User: How can a nanobody grip a site made largely of loops, where exposed backbone and acidic side chains lie among tryptophans and a leucine? The target is a putative phosphoglycerate mutase from Pirellulaceae.

Target sequence: MNTHTLQNRFYVLRHGQSTANEQSLIASSPAVAINDYGLTAAGREQVRRSIASNRDNLGTITRVVTSDFCRTRQTAEIASDLLNAPIQSARELRERFFGSWDEQSNANYQTVWDADAQDASHQLWGVESVQSVSKRMLGFLREIDLASEGKTYLFVSHGDPLQILITAFAGKDLRHHQQIRSLETAEIRSLA

Starting nanobody: EVQLVESGGGLVQTGGSLRLSCTASGSISSIKGMGWYRQVPGTQYELVAGIINTGNAHYEDSVKGRFTISRDNAKNTLYLQMNSLKPEDTGMYYCAGFDTREKKLSWGQGTQVTVSS

A model of the two together, with the target as the first chain:
């Protein structure tokens, strides 16, 4: 069986606008982002609109599975309420750790992405490598997929992990995870 | 093109100290961050410490509090001060950096650190 052949349906959802987005900061450490950098009021409204727009396509959601960062938990709570689906927390869906760039200007994402394009295994500045993120995201997807059949899941996560997951699932070169169209805050995509 | 050369490795007893140096040839003005990595033969590289151009640093948990990364921009040199060394710190230590203008990753040749019991 091809590792990319799924027994279940999966949608991904990037968290709504957070105060880190509003302040143009990288918020990637569990030490800080589990309790801080939650959704803005605009971010909460983005999530409500996104769920409403996609309700028919989503159908019945078996479970909302979320990163444990504040902004993703708050996104998942809104989704859970509107979709009438239970929540599960998963550390595997956490934001990519950006090492020395944590809490620095988000203009520095481009520096990291340029390095990613040279070497998917690099850990310059203490960043979590693209390869490592791919392993945990895709591994978790496979684990959930093998445990059931005919179910629909909504994964609530962050920009980089979701870009990397989509790239990995498509069998594309991990170095170029930024060549797929960027997920906007609160955007839902089908992972198929 | 920036070339990196490490020095300062050697044999040291448990509890001892070493200071590694990594000297860059050419301008480092476009290198926003650099780091130290280590490898025991037959294993993957692991980060030891990284530092960005503003001085913010990140350390692997096993070296935190014992190792200090720093840079001297006037000398184009990156340092790793290693204190309270343990046998598990034994390995080949590499300096690496990313040139944002050239979009090019540079690695040094490595310097051996051996910590005896």
């Amino acid at each position: 069986m091809n590792t990319h052949t799924l027994q279940n349906r999966f949608y991904v959802l990037r968290h709504g606008q957070s105060t880190a987005n509003e302040q143009s900061l990288i918020a990637s450490s569990p030490a800080v982002a589990i309790n801080d950098y939650g959704l803005t009021a605009a971010g909460r409204e983005q999530v409500r609109r996104s769920i409403a727009s996609n309700r028919d396509n989503l159908g019945t959601i078996t479970r909302v599975v979320t990163s444990d960062f504040c902004r993703t938990r708050q996104t998942a709570e809104i989704a859970s309420d509107l979709l009438n689906a239970p929540i599960q927390s998963a550390r595997e869906l956490r934001e990519r750790f950006f090492g020395s760039w944590d809490e620095q200007s988000n203009a520095n994402y481009q520096t990291v992405w340029d390095a990613d394009a040279q070497d998917a295994s690099h850990q310059l500045w203490g960043v979590e490598s693209v390869q490592s993120v791919s392993k945990r995201m895709l591994g978790f997807l496979r684990e959930i997929d093998l445990a059931s059949e005919g179910k629909t899941y909504l994964f609530v996560s962050h920009g980089d992990p979701l870009q990397i997951l989509i790239t990995a699932f498509a069998g594309k070169d991990l170095r170029h995870h930024q060549q797929i169209r960027s997920l906007e805050t609160a955007e839902i995509r089908s992972l198929a | 093109e920036v070339q990196l050369v490490e020095s300062g490795g050697g044999l040291v007893q448990t509890g001892g100290s070493l200071r590694l140096s990594c000297t860059a040839s050419g301008s480092i003005s476009s290198i926003k961050g650099m780091g130290w990595y280590r490898q025991v033969p037959g294993t993957q590289y692991e980060l030891v410490a990284g530092i960005i151009n503003t001085g913010n640093a990140h350390y692997e948990d096993s070296v935190k509090g014992r190792f200090t990364i720093s840079r001297d921009n006037a000398k184009n040199t990156l340092y790793l001060q290693m204190n309270s060394l343990k046998p598990e710190d034994t390995g080949m230590y590499y300096c690496a950096g990313f040139d944002t203008r050239e979009k090019k990753l540079s690695w040094g040749q490595g310097t051996q650190v051996t910590v005896s019991s």

Model: It has to cover the nonpolar side chains while giving the polar groups partners. At the start, the binder's CDR2 lies against target S100 and W101, its CDR3 meets target D114, A115, L124 and W125, and its framework Y37 hydrogen-bonds to the target backbone. Numbering is sequential along each chain and follows no antibody scheme. All structures and outcomes here are computed predictions, not measurements.

User: Binder I52 in CDR2 rests against target S100, W101, Q104 and W125, while binder N53 grazes W101. Does the nanobody bind better with I52→F + N53→F?

Model: No, it is predicted to bind far worse, and no reliable pose emerges. Two adjacent rings may crowd the target loop, though neither substitution can be blamed alone.

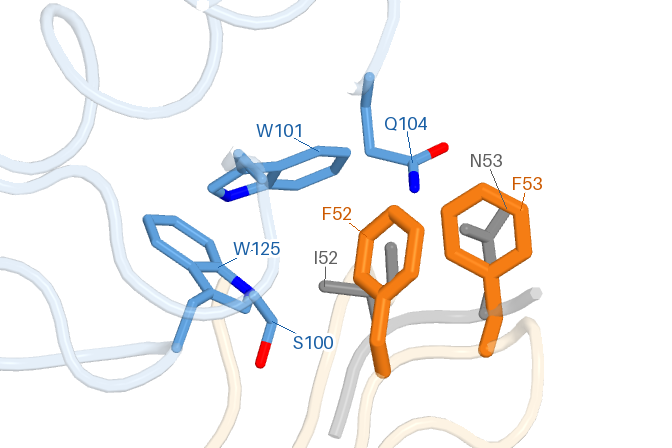
I52→F + N53→F near target S100, W101, Q104 and W125, with old side chains gray, new ones orange and target residues blue. Each close-up shows one of several predicted models, with close polar atoms joined by dashes; a bond that most other predictions lack is treated as absent in the text.

User: Take the same binder isoleucine, with its four target neighbours. Is I52→A a good idea or a bad idea for binding?

Model: A bad idea here: predicted binding drops, and the placement is uncertain. In this design, isoleucine probably supplies packing that a methyl group cannot replace. The start remains the best design so far.

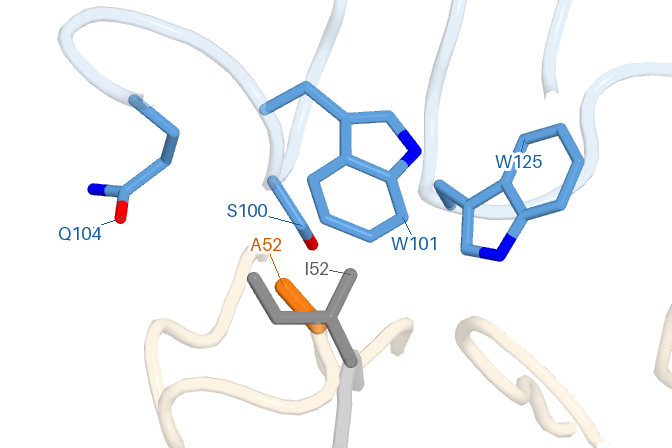
I52→A beside target S100, W101, Q104 and W125.

User: Binder G33 in CDR1 only brushes target W125. Up, down, or flat: binding after G33→R?

Model: Far down in the prediction, with no dependable complex. A long, charged side chain may be hard to accommodate beside the tryptophan.

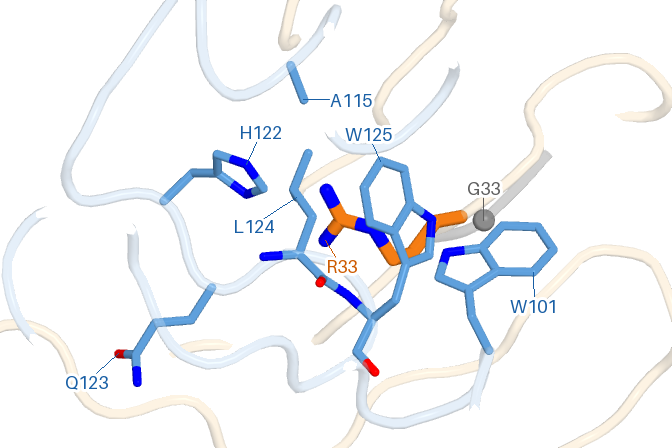
G33→R laid onto the earlier design's pose, with target W101, A115 and H122 through W125.

User: Binder L105 in CDR3 sits against target D119 and L124. Does L105→H improve binding?

Model: No, modelled binding is worse. Histidine keeps those neighbours, reaches target A115, Q118 and H122, and hydrogen-bonds to the A115 backbone. However, the salt bridge from binder K103 to target D114 disappears. That loss, or the cost of burying a polar ring, may outweigh the added contacts.

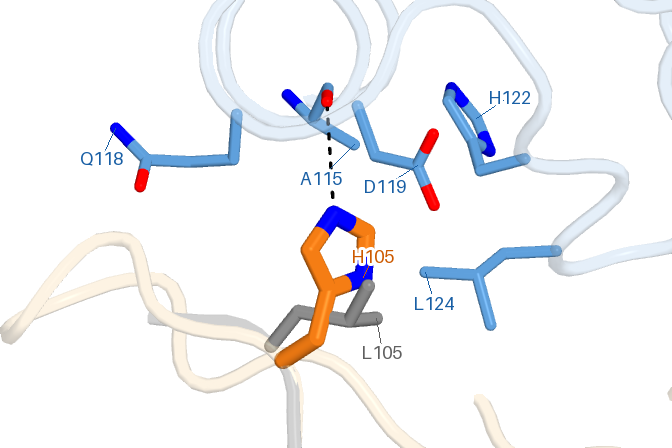
L105→H among target A115, Q118, D119, H122 and L124.

User: Back at binder G33, with its faint contact to target W125, is G33→M a good or bad idea?

Model: A bad idea; predicted binding falls steeply, and no clear pose forms. Methionine is neutral, so charge alone seems unlikely to explain the arginine result. Fit within the surrounding loop may matter more.

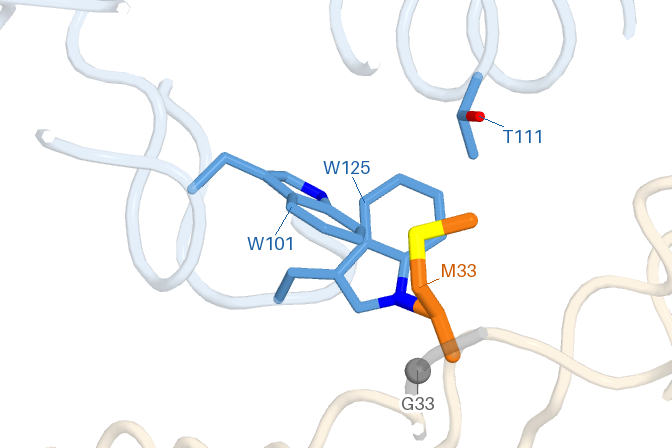
G33→M with target W101, T111 and W125.

User: Binder L105 still touches target D119 and L124. Up, down, or flat after L105→F?

Model: Up, by the prediction. Phenylalanine contacts target A115, Q118, D119, H122 and L124, as histidine does, but the binder's K103 salt bridge survives. A nonpolar ring probably suits the alanine, the leucine and the carbon portions of their polar neighbours. This becomes the best design so far.

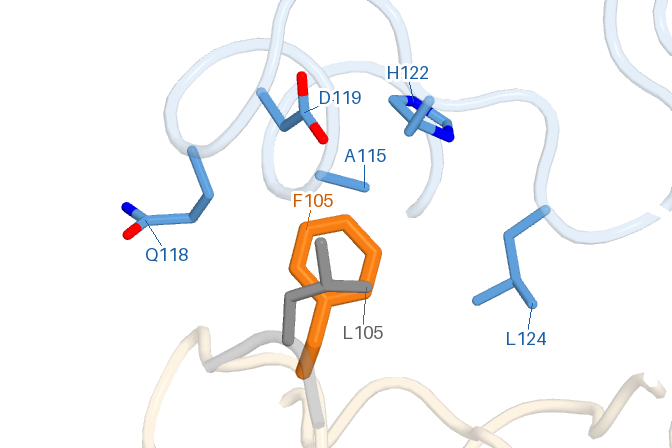
L105→F among target A115, Q118, D119, H122 and L124.

User: In that design, binder F98 in CDR3 lies against target D114, A115, Q118 and W125. Is binding better with F98→M?

Model: No, it is computed to be far worse, with no trustworthy pose. Methionine is also hydrophobic, which suggests that the ring's flat, rigid shape matters.

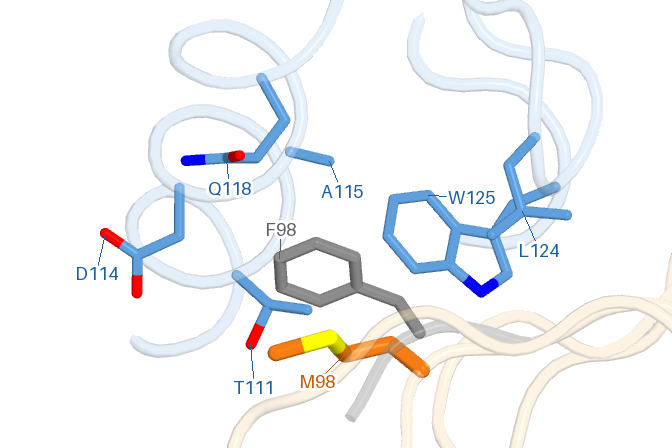
F98→M laid onto the earlier pose, with target residues including D114, A115, Q118 and W125.

User: Binder N56 in CDR2 hydrogen-bonds to the backbone of target S100. N56→Y: good idea or bad?

Model: Bad; expected affinity drops. Tyrosine leans on S100 without that bond, and hydrogen bonds from the binder's G50 backbone to target S100 and from binder T54 to target Q104 also vanish. The ring seems to disturb a small polar network.

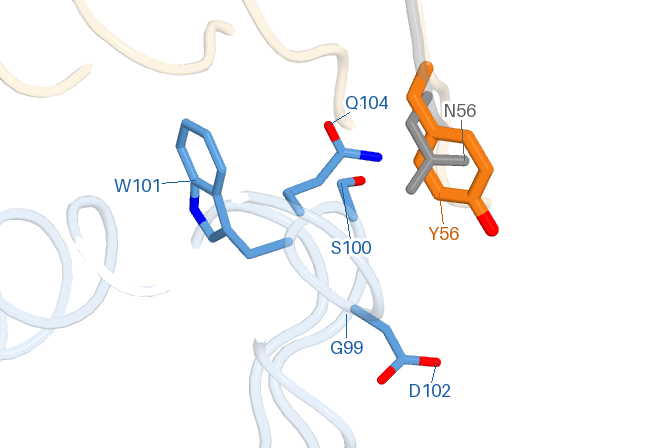
N56→Y near target G99, S100, W101, D102 and Q104.

User: Binder G33 hardly meets target W125. Is binding up, down, or flat after G33→Y?

Model: Sharply down, the prediction says, and the binder has no settled position. Tyrosine could in principle stack on tryptophan, but the ring probably lacks room here.

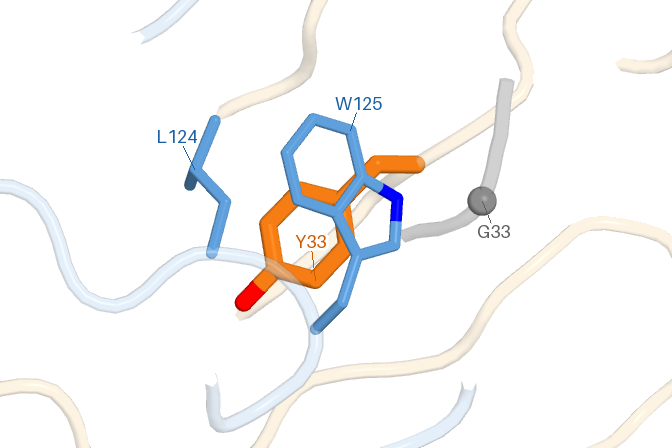
G33→Y beside target L124 and W125.

User: Binder I51 in CDR2 skims target S100 and W125, and binder F98 contacts target D114, A115, Q118 and W125. Does the nanobody bind better with I51→V + F98→L?

Model: No, far worse in the model, which offers no reliable contacts. Losing the ring is a plausible cause, given the F98→M trial, but the valine may contribute.

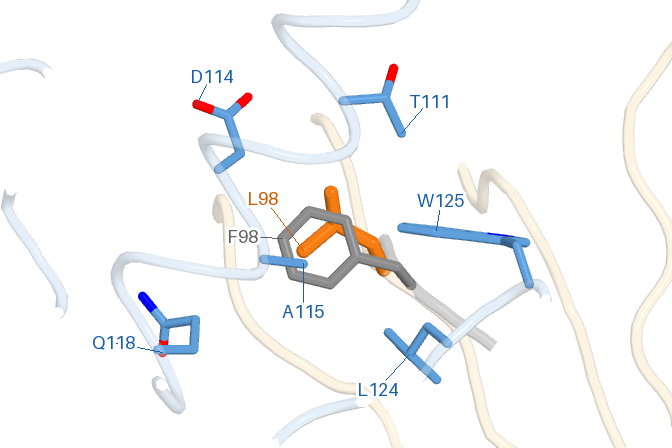
F98→L with target T111, D114, A115, Q118, L124 and W125.

User: Starting from those same residues and contacts, is I51→L + F98→R a good or bad idea?

Model: A bad idea; computed binding plunges, and the pose is unresolved. Arginine might pair with target D114, but it would also bring charge beside target A115 and W125. The two substitutions cannot be separated, and the best design so far still carries only L105→F.

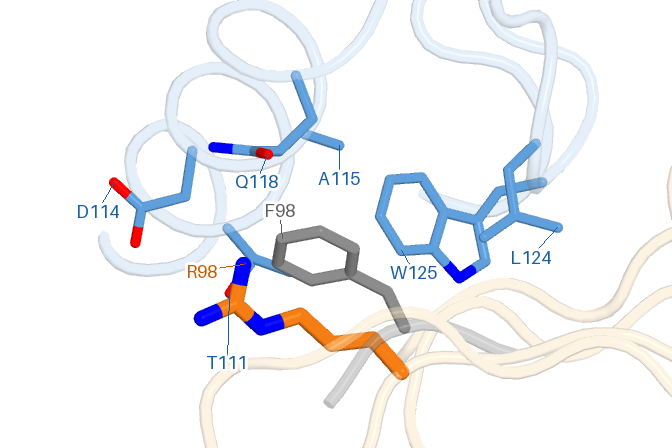
F98→R laid onto the earlier pose, with target residues including D114, A115, Q118 and W125.

User: Binder G33 and M34 in CDR1 both touch target W125 only lightly. Up, down, or flat after G33→I + M34→S?

Model: Predicted binding goes up. The backbone of binder I33 hydrogen-bonds to target W125, and binder S34 settles against target L124 and W125. Hydrogen bonds from the binder's K32 backbone to W125 and from binder T54 to target Q104 are lost. Shrinking residue 34 may let the loop shift and accept a side chain at 33, although neither substitution is tested alone. Both carry forward.

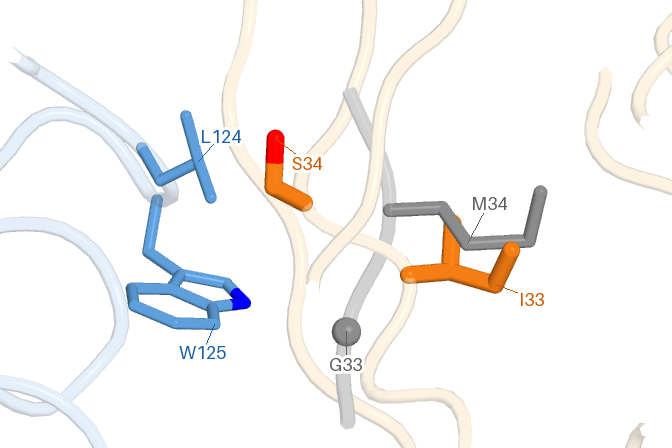
G33→I + M34→S beside target L124 and W125.

User: Binder S34 now meets target L124 and W125, while binder K103 in CDR3 lies against target D114 in a salt bridge. Is binding better with S34→T + K103→L?

Model: No, it is predicted to be far worse, with no convincing pose. Leucine cannot form the salt bridge, and threonine's extra methyl may crowd the target loop. Either or both could be responsible.

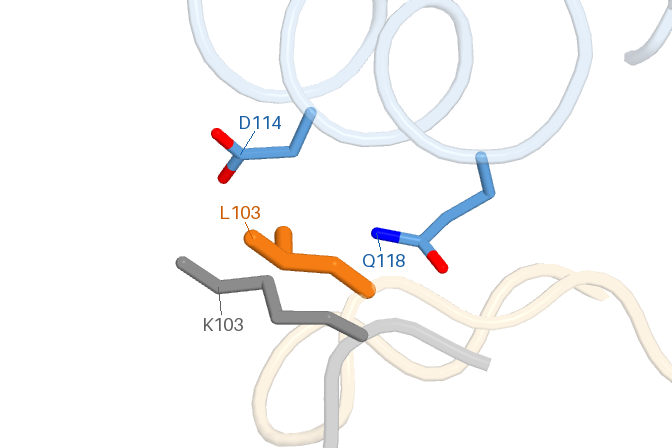
K103→L laid onto the earlier pose, near target D114 and Q118.

User: In the best design so far, binder I52 contacts target S100, W101 and Q104. I52→A on this background: good idea or bad?

Model: A good idea; predicted affinity rises, and the substitution is kept. Alanine sits against S100 and W101, and its backbone hydrogen-bonds to S100. Binder N53 now presses on target W101, binder T54 regains target Q104, and binder S34 bonds to the backbone of target W125. The backbones of binder G50 and H58 lose their bonds to S100. Since the same substitution sets the starting design back, the intervening changes, perhaps those in CDR1, seem to let a slimmer CDR2 settle differently.

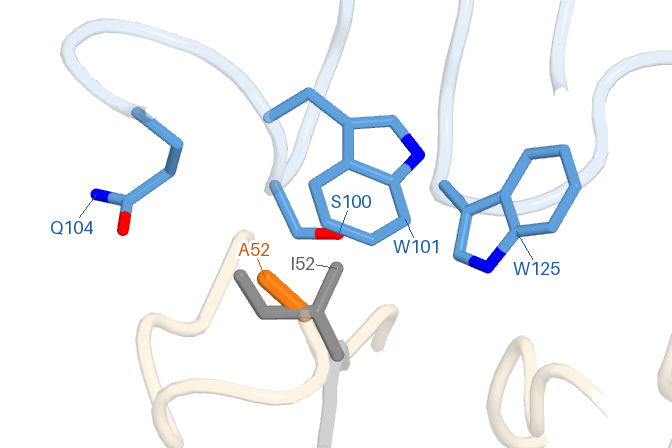
I52→A beside target S100, W101, Q104 and W125.

User: Binder G50 in CDR2 now just grazes target S100 and W125. Up, down, or flat after G50→K?

Model: Far down, as modelled, and no credible pose remains. There is probably little room for lysine or its charge, so glycine stays.

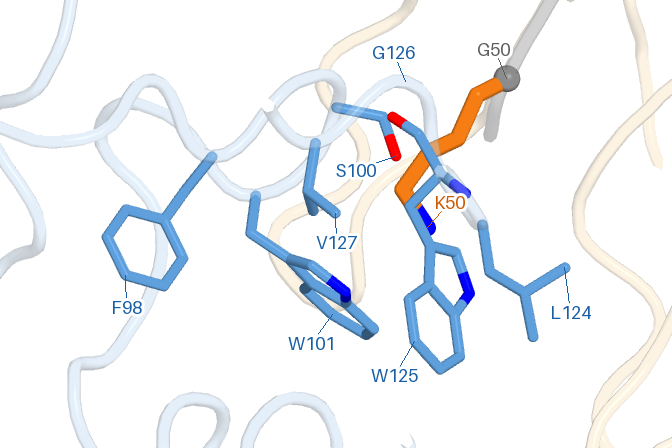
G50→K laid onto the earlier pose, with target residues including S100, W101, W125 and G126.

User: Which design comes out best overall?

Model: The one with G33→I + M34→S + I52→A + L105→F. It is predicted to bind far better than the start, and its interface is modelled with confidence.

Final sequence: EVQLVESGGGLVQTGGSLRLSCTASGSISSIKISGWYRQVPGTQYELVAGIANTGNAHYEDSVKGRFTISRDNAKNTLYLQMNSLKPEDTGMYYCAGFDTREKKFSWGQGTQVTVSS

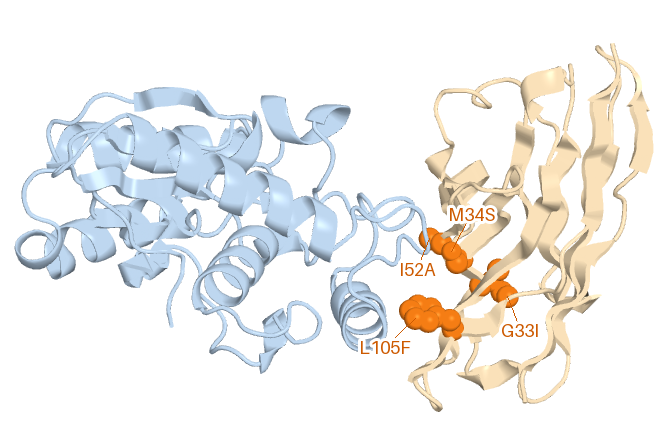
The whole final complex, with the target pale blue, the binder pale orange and side chains that differ from the start as orange spheres.

User: What does this target want from a binder?

Model: In the binder's CDR3, the predictions favor nonpolar aromatic rings at 98 and 105, covering target A115, Q118 and L124, with K103 retained opposite target D114. In CDR1, they favor I33 paired with a small, polar S34 against target L124 and W125. With those in place, they favor alanine at binder 52 against target S100 and W101, alongside hydrogen bonds from binder T54 and N56. Binder Y37 and H58 also contribute contacts, though no trial tests them.

The predictions argue against lysine at binder 50, tyrosine at 56, histidine at 105, paired rings at 52 and 53, and removing the ring at 98. They also disfavor arginine, methionine or tyrosine at 33 while M34 remains. Overall, they favor compact residues and backbone hydrogen bonds where CDR1 and CDR2 meet the target's loops, with each side chain's size judged against the rest of the design.